Engineer: The target is phosphatidylglycerophosphatase A from Bacillaceae, possibly just one domain of it: MNNQQDLYLAAKTALSDRGVDLNELAILVCNAQRKHNPDITEEIAMHHINSVLKKREIQHAILTGIALDVAAEQKLLPEPLLGIIERDEGLYGVDETLAMSITGCYGSIASSNFGYFDITKPGIIGLYNDKKAKPGEVHTFLDDILCSIVAASCSRLAHRNG

The starting design is an 89-residue minibinder: FRLSKEKRKASINIILSIVRGLKRGEIRYDMEQEEKYNFAIDDLLDNEGITKEDREMFEEIDDLMQYSDVYDPKNLRRAERLLLKLLKN

Here is the predicted structure of the unmutated complex.
């Protein structure tokens, strides 16, 4: 067992502590891939999600983004950064840049898939984007991170079937 | 998921070509190279029947090839040695 396994568990725990159910992400991967992968199952989708989560670059992005969301919730960030993150200000692009480091591992196809999920906000991703559904929580980084994990998983599947 | 012997060798050679190009200063580790690397290493790690020894070596290569570490000459030399050993396995 190596340091990669420790970060893998840390990233999964950080997601779970924020209420993320990876099975819900697997459903999104299945829905996005079913046209090209008629044999897709949630188990297969979960394998690819877990494989994405094993990349050190991705683990770091997850931990960093979640830490910033949590720090904003706890008012531990200085102004003006606190307000920018709390309000998810539209000109703040750092959350998207961090999320694109995840899709960057899998190139331009993953980046295009990210754009689709970021715009359409399907399923559980839409729930975290809706501030009324989770009042008092900050998900500025989390929803982009979830889009990226799903997008990267879809790129792995496209590679296997293309 | 299964790789034929020919596809396994091709995937290892993709990574070896990247490592050698980086060592020689002939390429930069841009998004195109990272994409090629990640698909190749992911296929190798997902290959059914991979031995524990091979998995450990590919996992070490994957750790050495992380974005901030790939330009360290020690890491590139280590990755190359592991890849050459894996070609013989």
């Amino acid at each position: 067992m190596n340091n990669q396994q420790d970060l893998y568990l840390a990233a999964k725990t950080a997601l779970s502590d924020r209420g993320v159910d990876l099975n819900e992400l697997a459903i999104l991967v299945c829905n996005a891939q079913r046209k090209h992968n008629p044999d897709i199952t949630e188990e297969i989708a979960m394998h690819h999600i877990n494989s994405v989560l094993k990349k050190r670059e991705i683990q770091h992005a997850i931990l960093t983004g979640i830490a910033l969301d949590v720090a904003a919730e706890q008012k531990l960030l200085p102004e003006p950064l606190l307000g920018i993150i709390e309000r998810d200000e539209g000109l703040y692009g750092v959350d998207e840049t961090l999320a694109m480091s995840i899709t960057g591992c899998y190139g331009s196809i993953a980046s295009s898939n990210f754009g689709y999920f970021d715009i359409t906000k399907p399923g559980i991703i839409g729930l975290y984007n809706d501030k009324k559904a989770k009042p008092g929580e900050v998900h500025t980084f989390l929803d982009d991170i979830l889009c990226s994990i799903v997008a990267a998983s879809c790129s792995r599947l496209a590679h296997r079937n293309g | 998921f299964r790789l034929s012997k020919e596809k396994r060798k091709a995937s290892i050679n993709i990574i070896l070509s990247i490592v050698r190009g980086l060592k020689r200063g002939e390429i930069r580790y841009d998004m195109e190279q990272e994409e090629k690397y990640n698909f190749a290493i992911d296929d190798l790690l997902d290959n059914e029947g991979i031995t524990k020894e091979d998995r450990e070596m590919f996992e070490e290569i994957d750790d050495l090839m992380q974005y901030s570490d790939v330009y360290d000459p020690k890491n590139l030399r280590r990755a190359e040695r592991l890849l050459l050993k894996l070609l013989k396995n």

How does it sit?

Analyst: All structures and outcomes here are computed predictions, and real binding may differ. The binder's second helix lays M31, E34, E35, N38 and F39 against target residues C105 to G107. Further along, its D42, D43 and D46 meet a basic patch formed by target K55, R156 and R160. The third helix lies by target K55 and R56.

Engineer: Up, down or flat: predicted binding after F1V/N38D?

Analyst: Down, by a lot. In the parent, the best design so far, F1 rests on target R160, and N38 hydrogen-bonds to target K55 and the C105 backbone. The variant has no reliable pose. Aspartate lacks asparagine's hydrogen-bond donor, which may matter, but the two substitutions can't be separated.

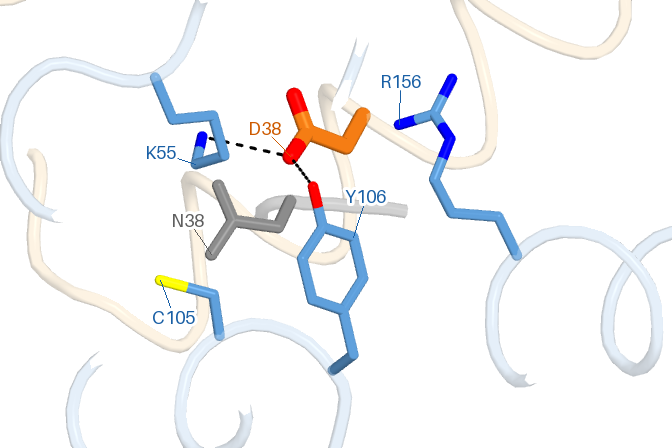
N38D by target K55, C105, Y106 and R156, with the old side chain gray, the new one orange and target residues blue. In every panel, a dashed line is a polar contact in that particular model; the description keeps to bonds found in a majority of the models.

Engineer: What's the modelled binding outcome of F1D alone?

Analyst: A reduction. The binder's first residue loses its contact with target R160, and binder D46 stops packing there too, although F39 gains target S155. An acid might seem to suit arginine, but the aromatic ring apparently offers more at this loose chain end.

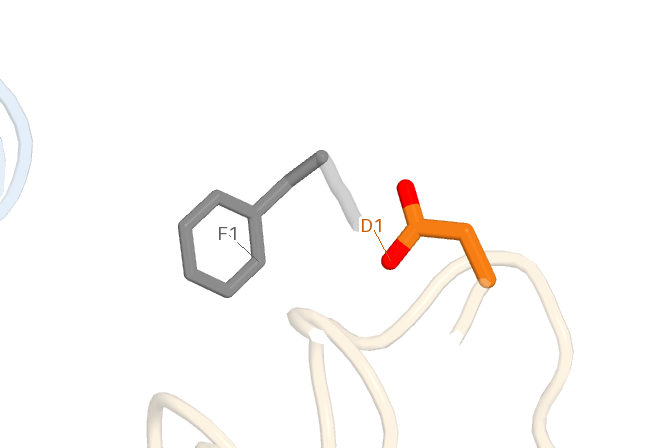
F1D, with the old binder laid onto the new pose.

Engineer: How would you categorise the predicted effect of F1E/M31Q/E35H?

Analyst: Strongly affinity-reducing. The parent's F1 touches target R160, M31 touches G107, and E35 lies against Y106 and G107. Making two hydrophobic residues polar could cost packing, but the variant can't be placed with confidence, so the cause stays open.

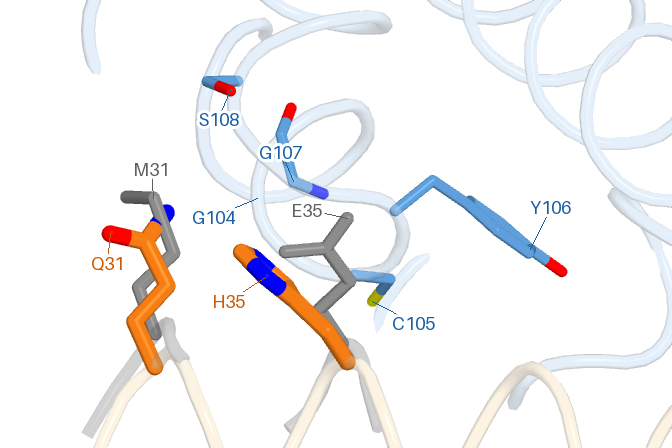
E35H and M31Q beside target G104 to S108.

Engineer: What is the expected affinity change for D43Y/D62Y?

Analyst: A large decrease, with no dependable pose. Binder D43 hydrogen-bonds to target H159 and pairs with R160, while D62, on the third helix, pairs with target K55. Bulky, neutral tyrosines can form neither salt bridge, which plausibly contributes.

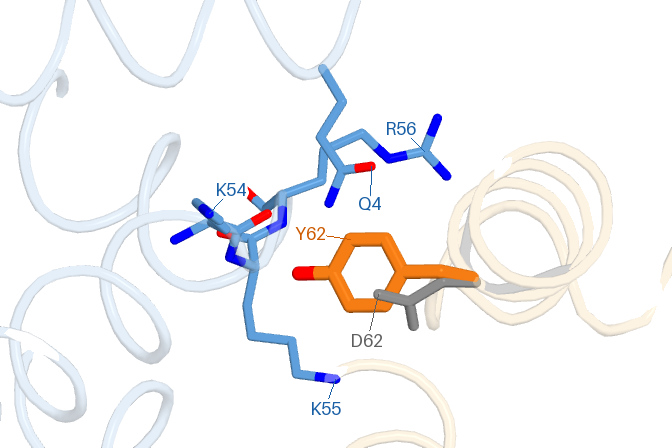
D62Y on the parent's pose, near target Q4, K54, K55 and R56.

Engineer: Does predicted binding go up, down or stay flat after E35W/E59W?

Analyst: Far down. Binder E35 lies against target Y106 and G107, and E59, on the third helix, only grazes target Q4. Tryptophan may be too large at either site, though there is no trustworthy pose to check that against.

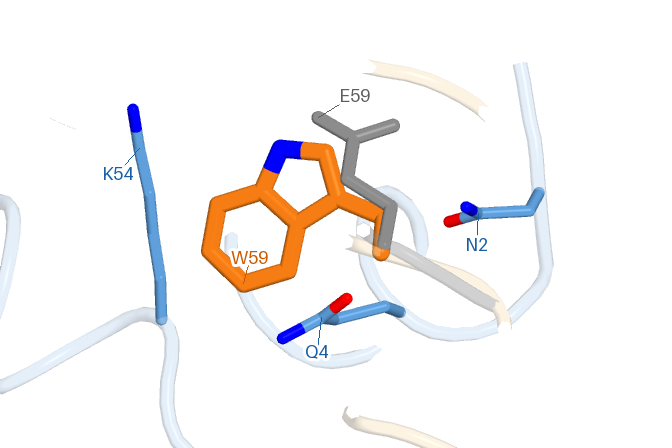
E59W on the parent's pose, near target N2, Q4 and K54.

Engineer: What binding outcome is predicted for D63F?

Analyst: An improvement, and this becomes the parent. D63, on the third helix, has a salt bridge and a backbone hydrogen bond to target R56, whereas phenylalanine merely brushes target Q4. Binder D62 and D69 lose their salt bridges too. In return, binder N38 and Q66 pack against target K55, and Q66 trades its packing on R56 for a backbone hydrogen bond. The benefit may come from the neighbours resettling, since the ring itself touches so little.

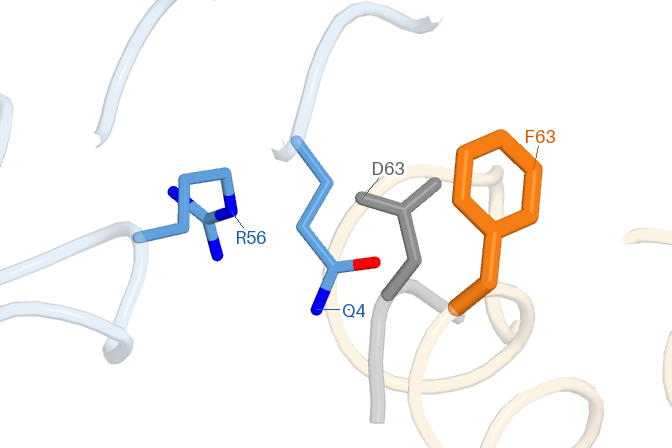
D63F with target Q4 and R56.

Engineer: Is D43T/Y67F expected to enhance affinity, reduce it or be neutral?

Analyst: To reduce it sharply, leaving no credible pose. In this parent, Y67 on the third helix sits against target Q4, L7 and R56 and hydrogen-bonds to Q59 and the K54 backbone. Phenylalanine lacks its hydroxyl, and threonine lacks the charge that pairs D43 with target R160. Either loss could be responsible.

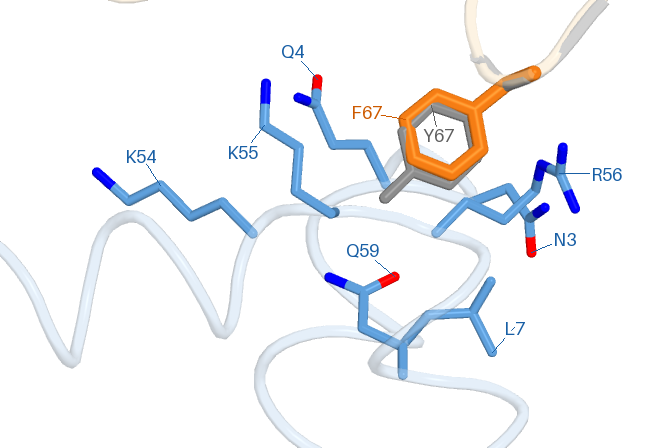
Y67F on the parent's pose, among target Q4, L7, K54, R56 and Q59.

Engineer: What affinity change is expected for E35A/D46E/D72N?

Analyst: An increase, so all three carry forward. Binder E46 keeps the links to target H47, R156 and R160 and adds a hydrogen bond to S51, presumably through its longer reach. A35 still touches target Y106 but leaves G107, and loop position 72 has no consistent contact either way. E46 is a tempting explanation, but it isn't isolated here.

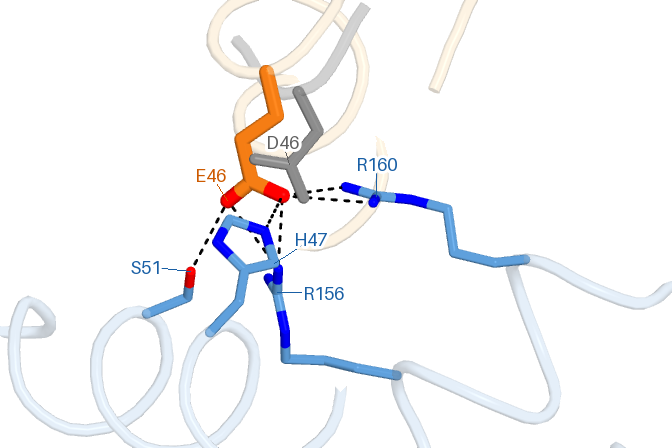
D46E with target H47, S51, R156 and R160.

Engineer: Up, down or flat: modelled binding after F1T/N38Y/F39W?

Analyst: Steeply down, and the placement is uncertain. Binder N38 fits against target K55, C105 and Y106, and F39 against Y106 and H159. Larger rings may crowd these sites, while threonine removes the ring that rests on target R160.

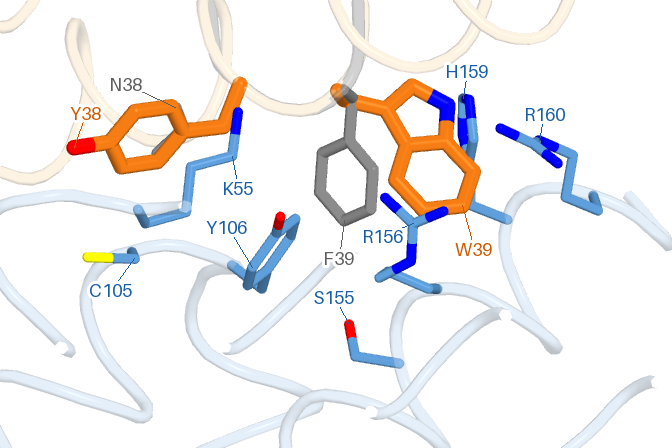
F39W and N38Y on the parent's pose, by target K55, C105, Y106 and H159.

Engineer: What's the computed binding outcome of A35S?

Analyst: No meaningful shift, so the parent keeps alanine. Both side chains touch target Y106, suggesting that a small residue serves here with or without a hydroxyl.

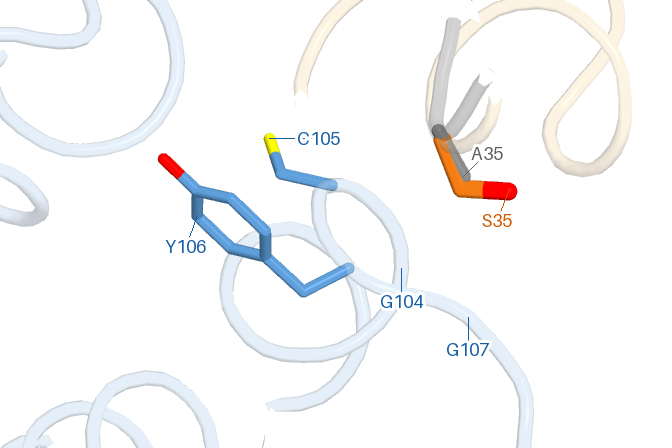
A35S beside target G104 to G107.

Engineer: Which category do the predictions give F1H/E46D?

Analyst: Affinity-reducing. Histidine still rests on target R160. The shorter D46 keeps its salt bridges but loses the hydrogen bond to target S51 and the packing against H47. That fits the idea that reach matters, though F1H may share the cost.

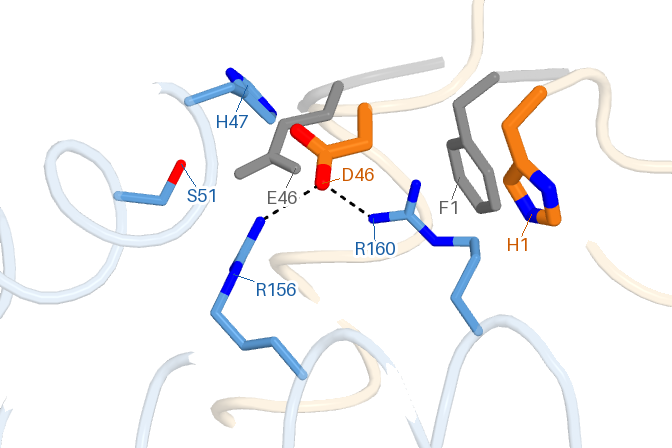
E46D and F1H with target H47, S51, R156 and R160.

Engineer: What is the expected affinity change for F1H/F39K?

Analyst: A large decrease, without a reliable pose. Besides changing the ring on target R160, this replaces the one against Y106 and H159 with a positive charge. The nearby target arginines probably disfavor lysine, but its effect isn't seen alone.

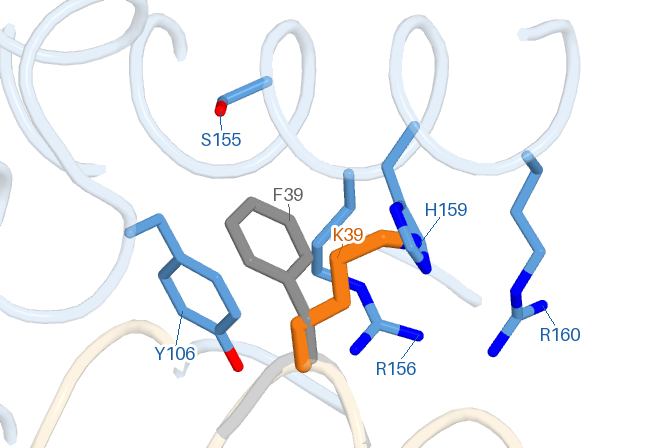
F39K on the parent's pose, near target Y106, R156, H159 and R160.

Engineer: Is predicted binding up, down or flat with N38V/F39M/E60L?

Analyst: Far down. Valine still touches target K55 and Y106 but loses N38's hydrogen bonds to K55 and the C105 backbone. Methionine keeps F39's partners and adds target S155, while binder position 60 stays off the interface. Binder D42 also loses its hydrogen bond to target Y106, and Q66 its packing on K55. Packing alone seems not to replace that polar network.

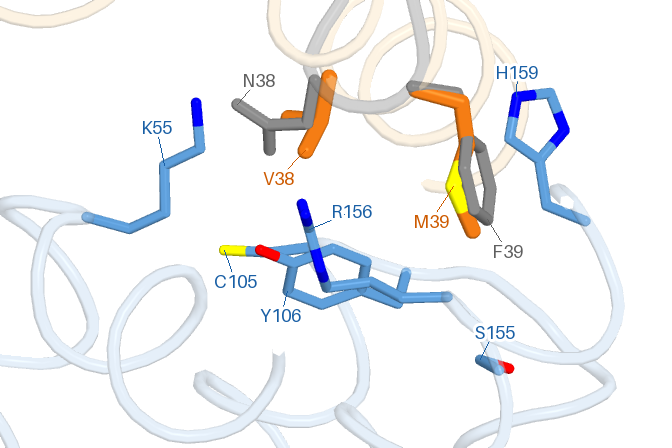
F39M and N38V with target K55, C105, Y106, S155 and H159.

Engineer: What's the predicted binding outcome of E34I/N72D?

Analyst: An improvement, making this the parent. Binder E34 sits near target E57, acid beside acid. Isoleucine removes that likely repulsion and packs against E57 and C105. Binder M31 also gains target C105, and D42 a backbone hydrogen bond to R160. Position 72 returns to aspartate, still without steady contact, so I34 is the likelier contributor.

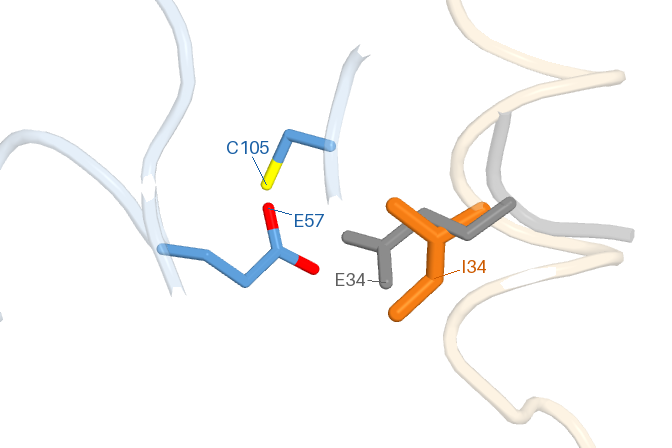
E34I with target E57 and C105.

Engineer: Categorise N38D/Y67P/L82I by its expected effect.

Analyst: Heavily affinity-reducing, with no convincing pose. Aspartate can't donate N38's hydrogen bond to the target C105 backbone. Proline removes the tyrosine that meets target Q4, L7, R56 and Q59, and may distort the third helix. Binder L82, on the fourth helix, has no steady target contact, though it could matter for folding.

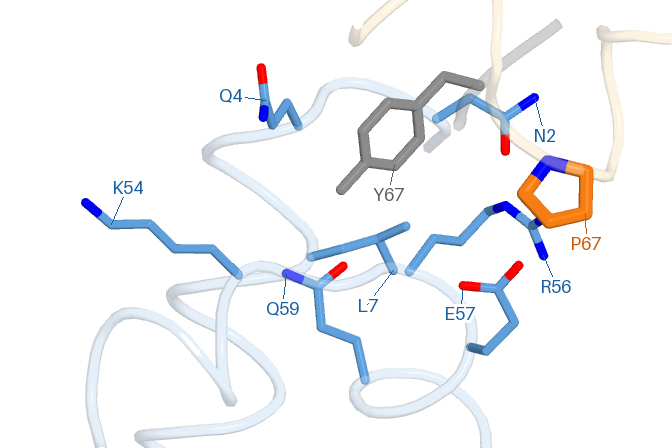
Y67P on the parent's pose, near target Q4, L7, R56 and Q59.

Engineer: What affinity change is expected for I34M?

Analyst: A decrease. Methionine touches target E57 but not C105, and binder D42 loses its backbone hydrogen bond to target R160. Both side chains are neutral and hydrophobic, so isoleucine's branched shape appears to count.

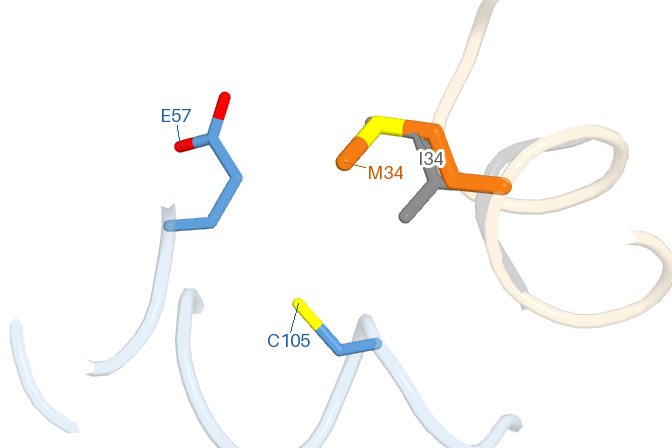
I34M with target E57 and C105.

Engineer: Which design comes out best overall?

Analyst: The one carrying E34I/E35A/D46E/D63F. Its modelled interface is confident, and it is predicted to bind far better than the start: FRLSKEKRKASINIILSIVRGLKRGEIRYDMEQIAKYNFAIDDLLENEGITKEDREMFEEIDFLMQYSDVYDPKNLRRAERLLLKLLKN

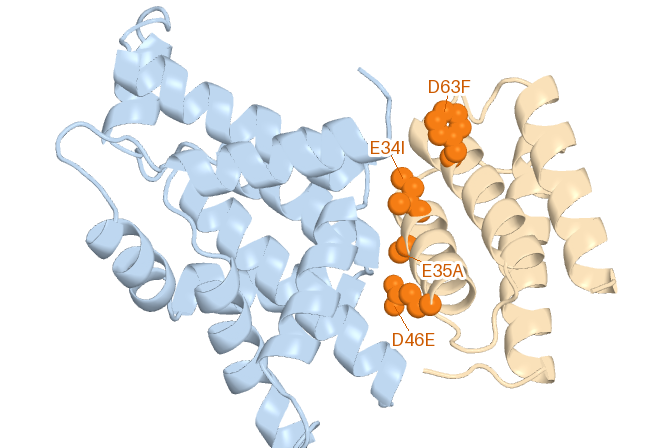
The whole final complex, with the target pale blue, the binder pale orange and side chains that differ from the start as orange spheres.

Engineer: So what does this target want from a binder?

Analyst: The predictions favor a second helix with acids at 42, 43 and 46 facing target K55, R156 and R160, preferably with glutamate at 46 to reach S51. Around target C105 and Y106, they favor isoleucine at 34, a small residue at 35, a hydrogen-bonding asparagine at 38 and phenylalanine at 39. Elsewhere on the binder they favor phenylalanine at 1 and 63, with Q66 and Y67 against target R56. The cases for 38, 39, 43, 46 and 67 rest on combined substitutions, and those for 42 and 66 on contacts alone.

They argue against an acid beside target E57 or at binder position 1, against bulkier residues or new charges at 38 and 39, and against giving up D43 or Y67. Yet not every salt bridge needs keeping, since the third helix sheds its own while predicted binding improves.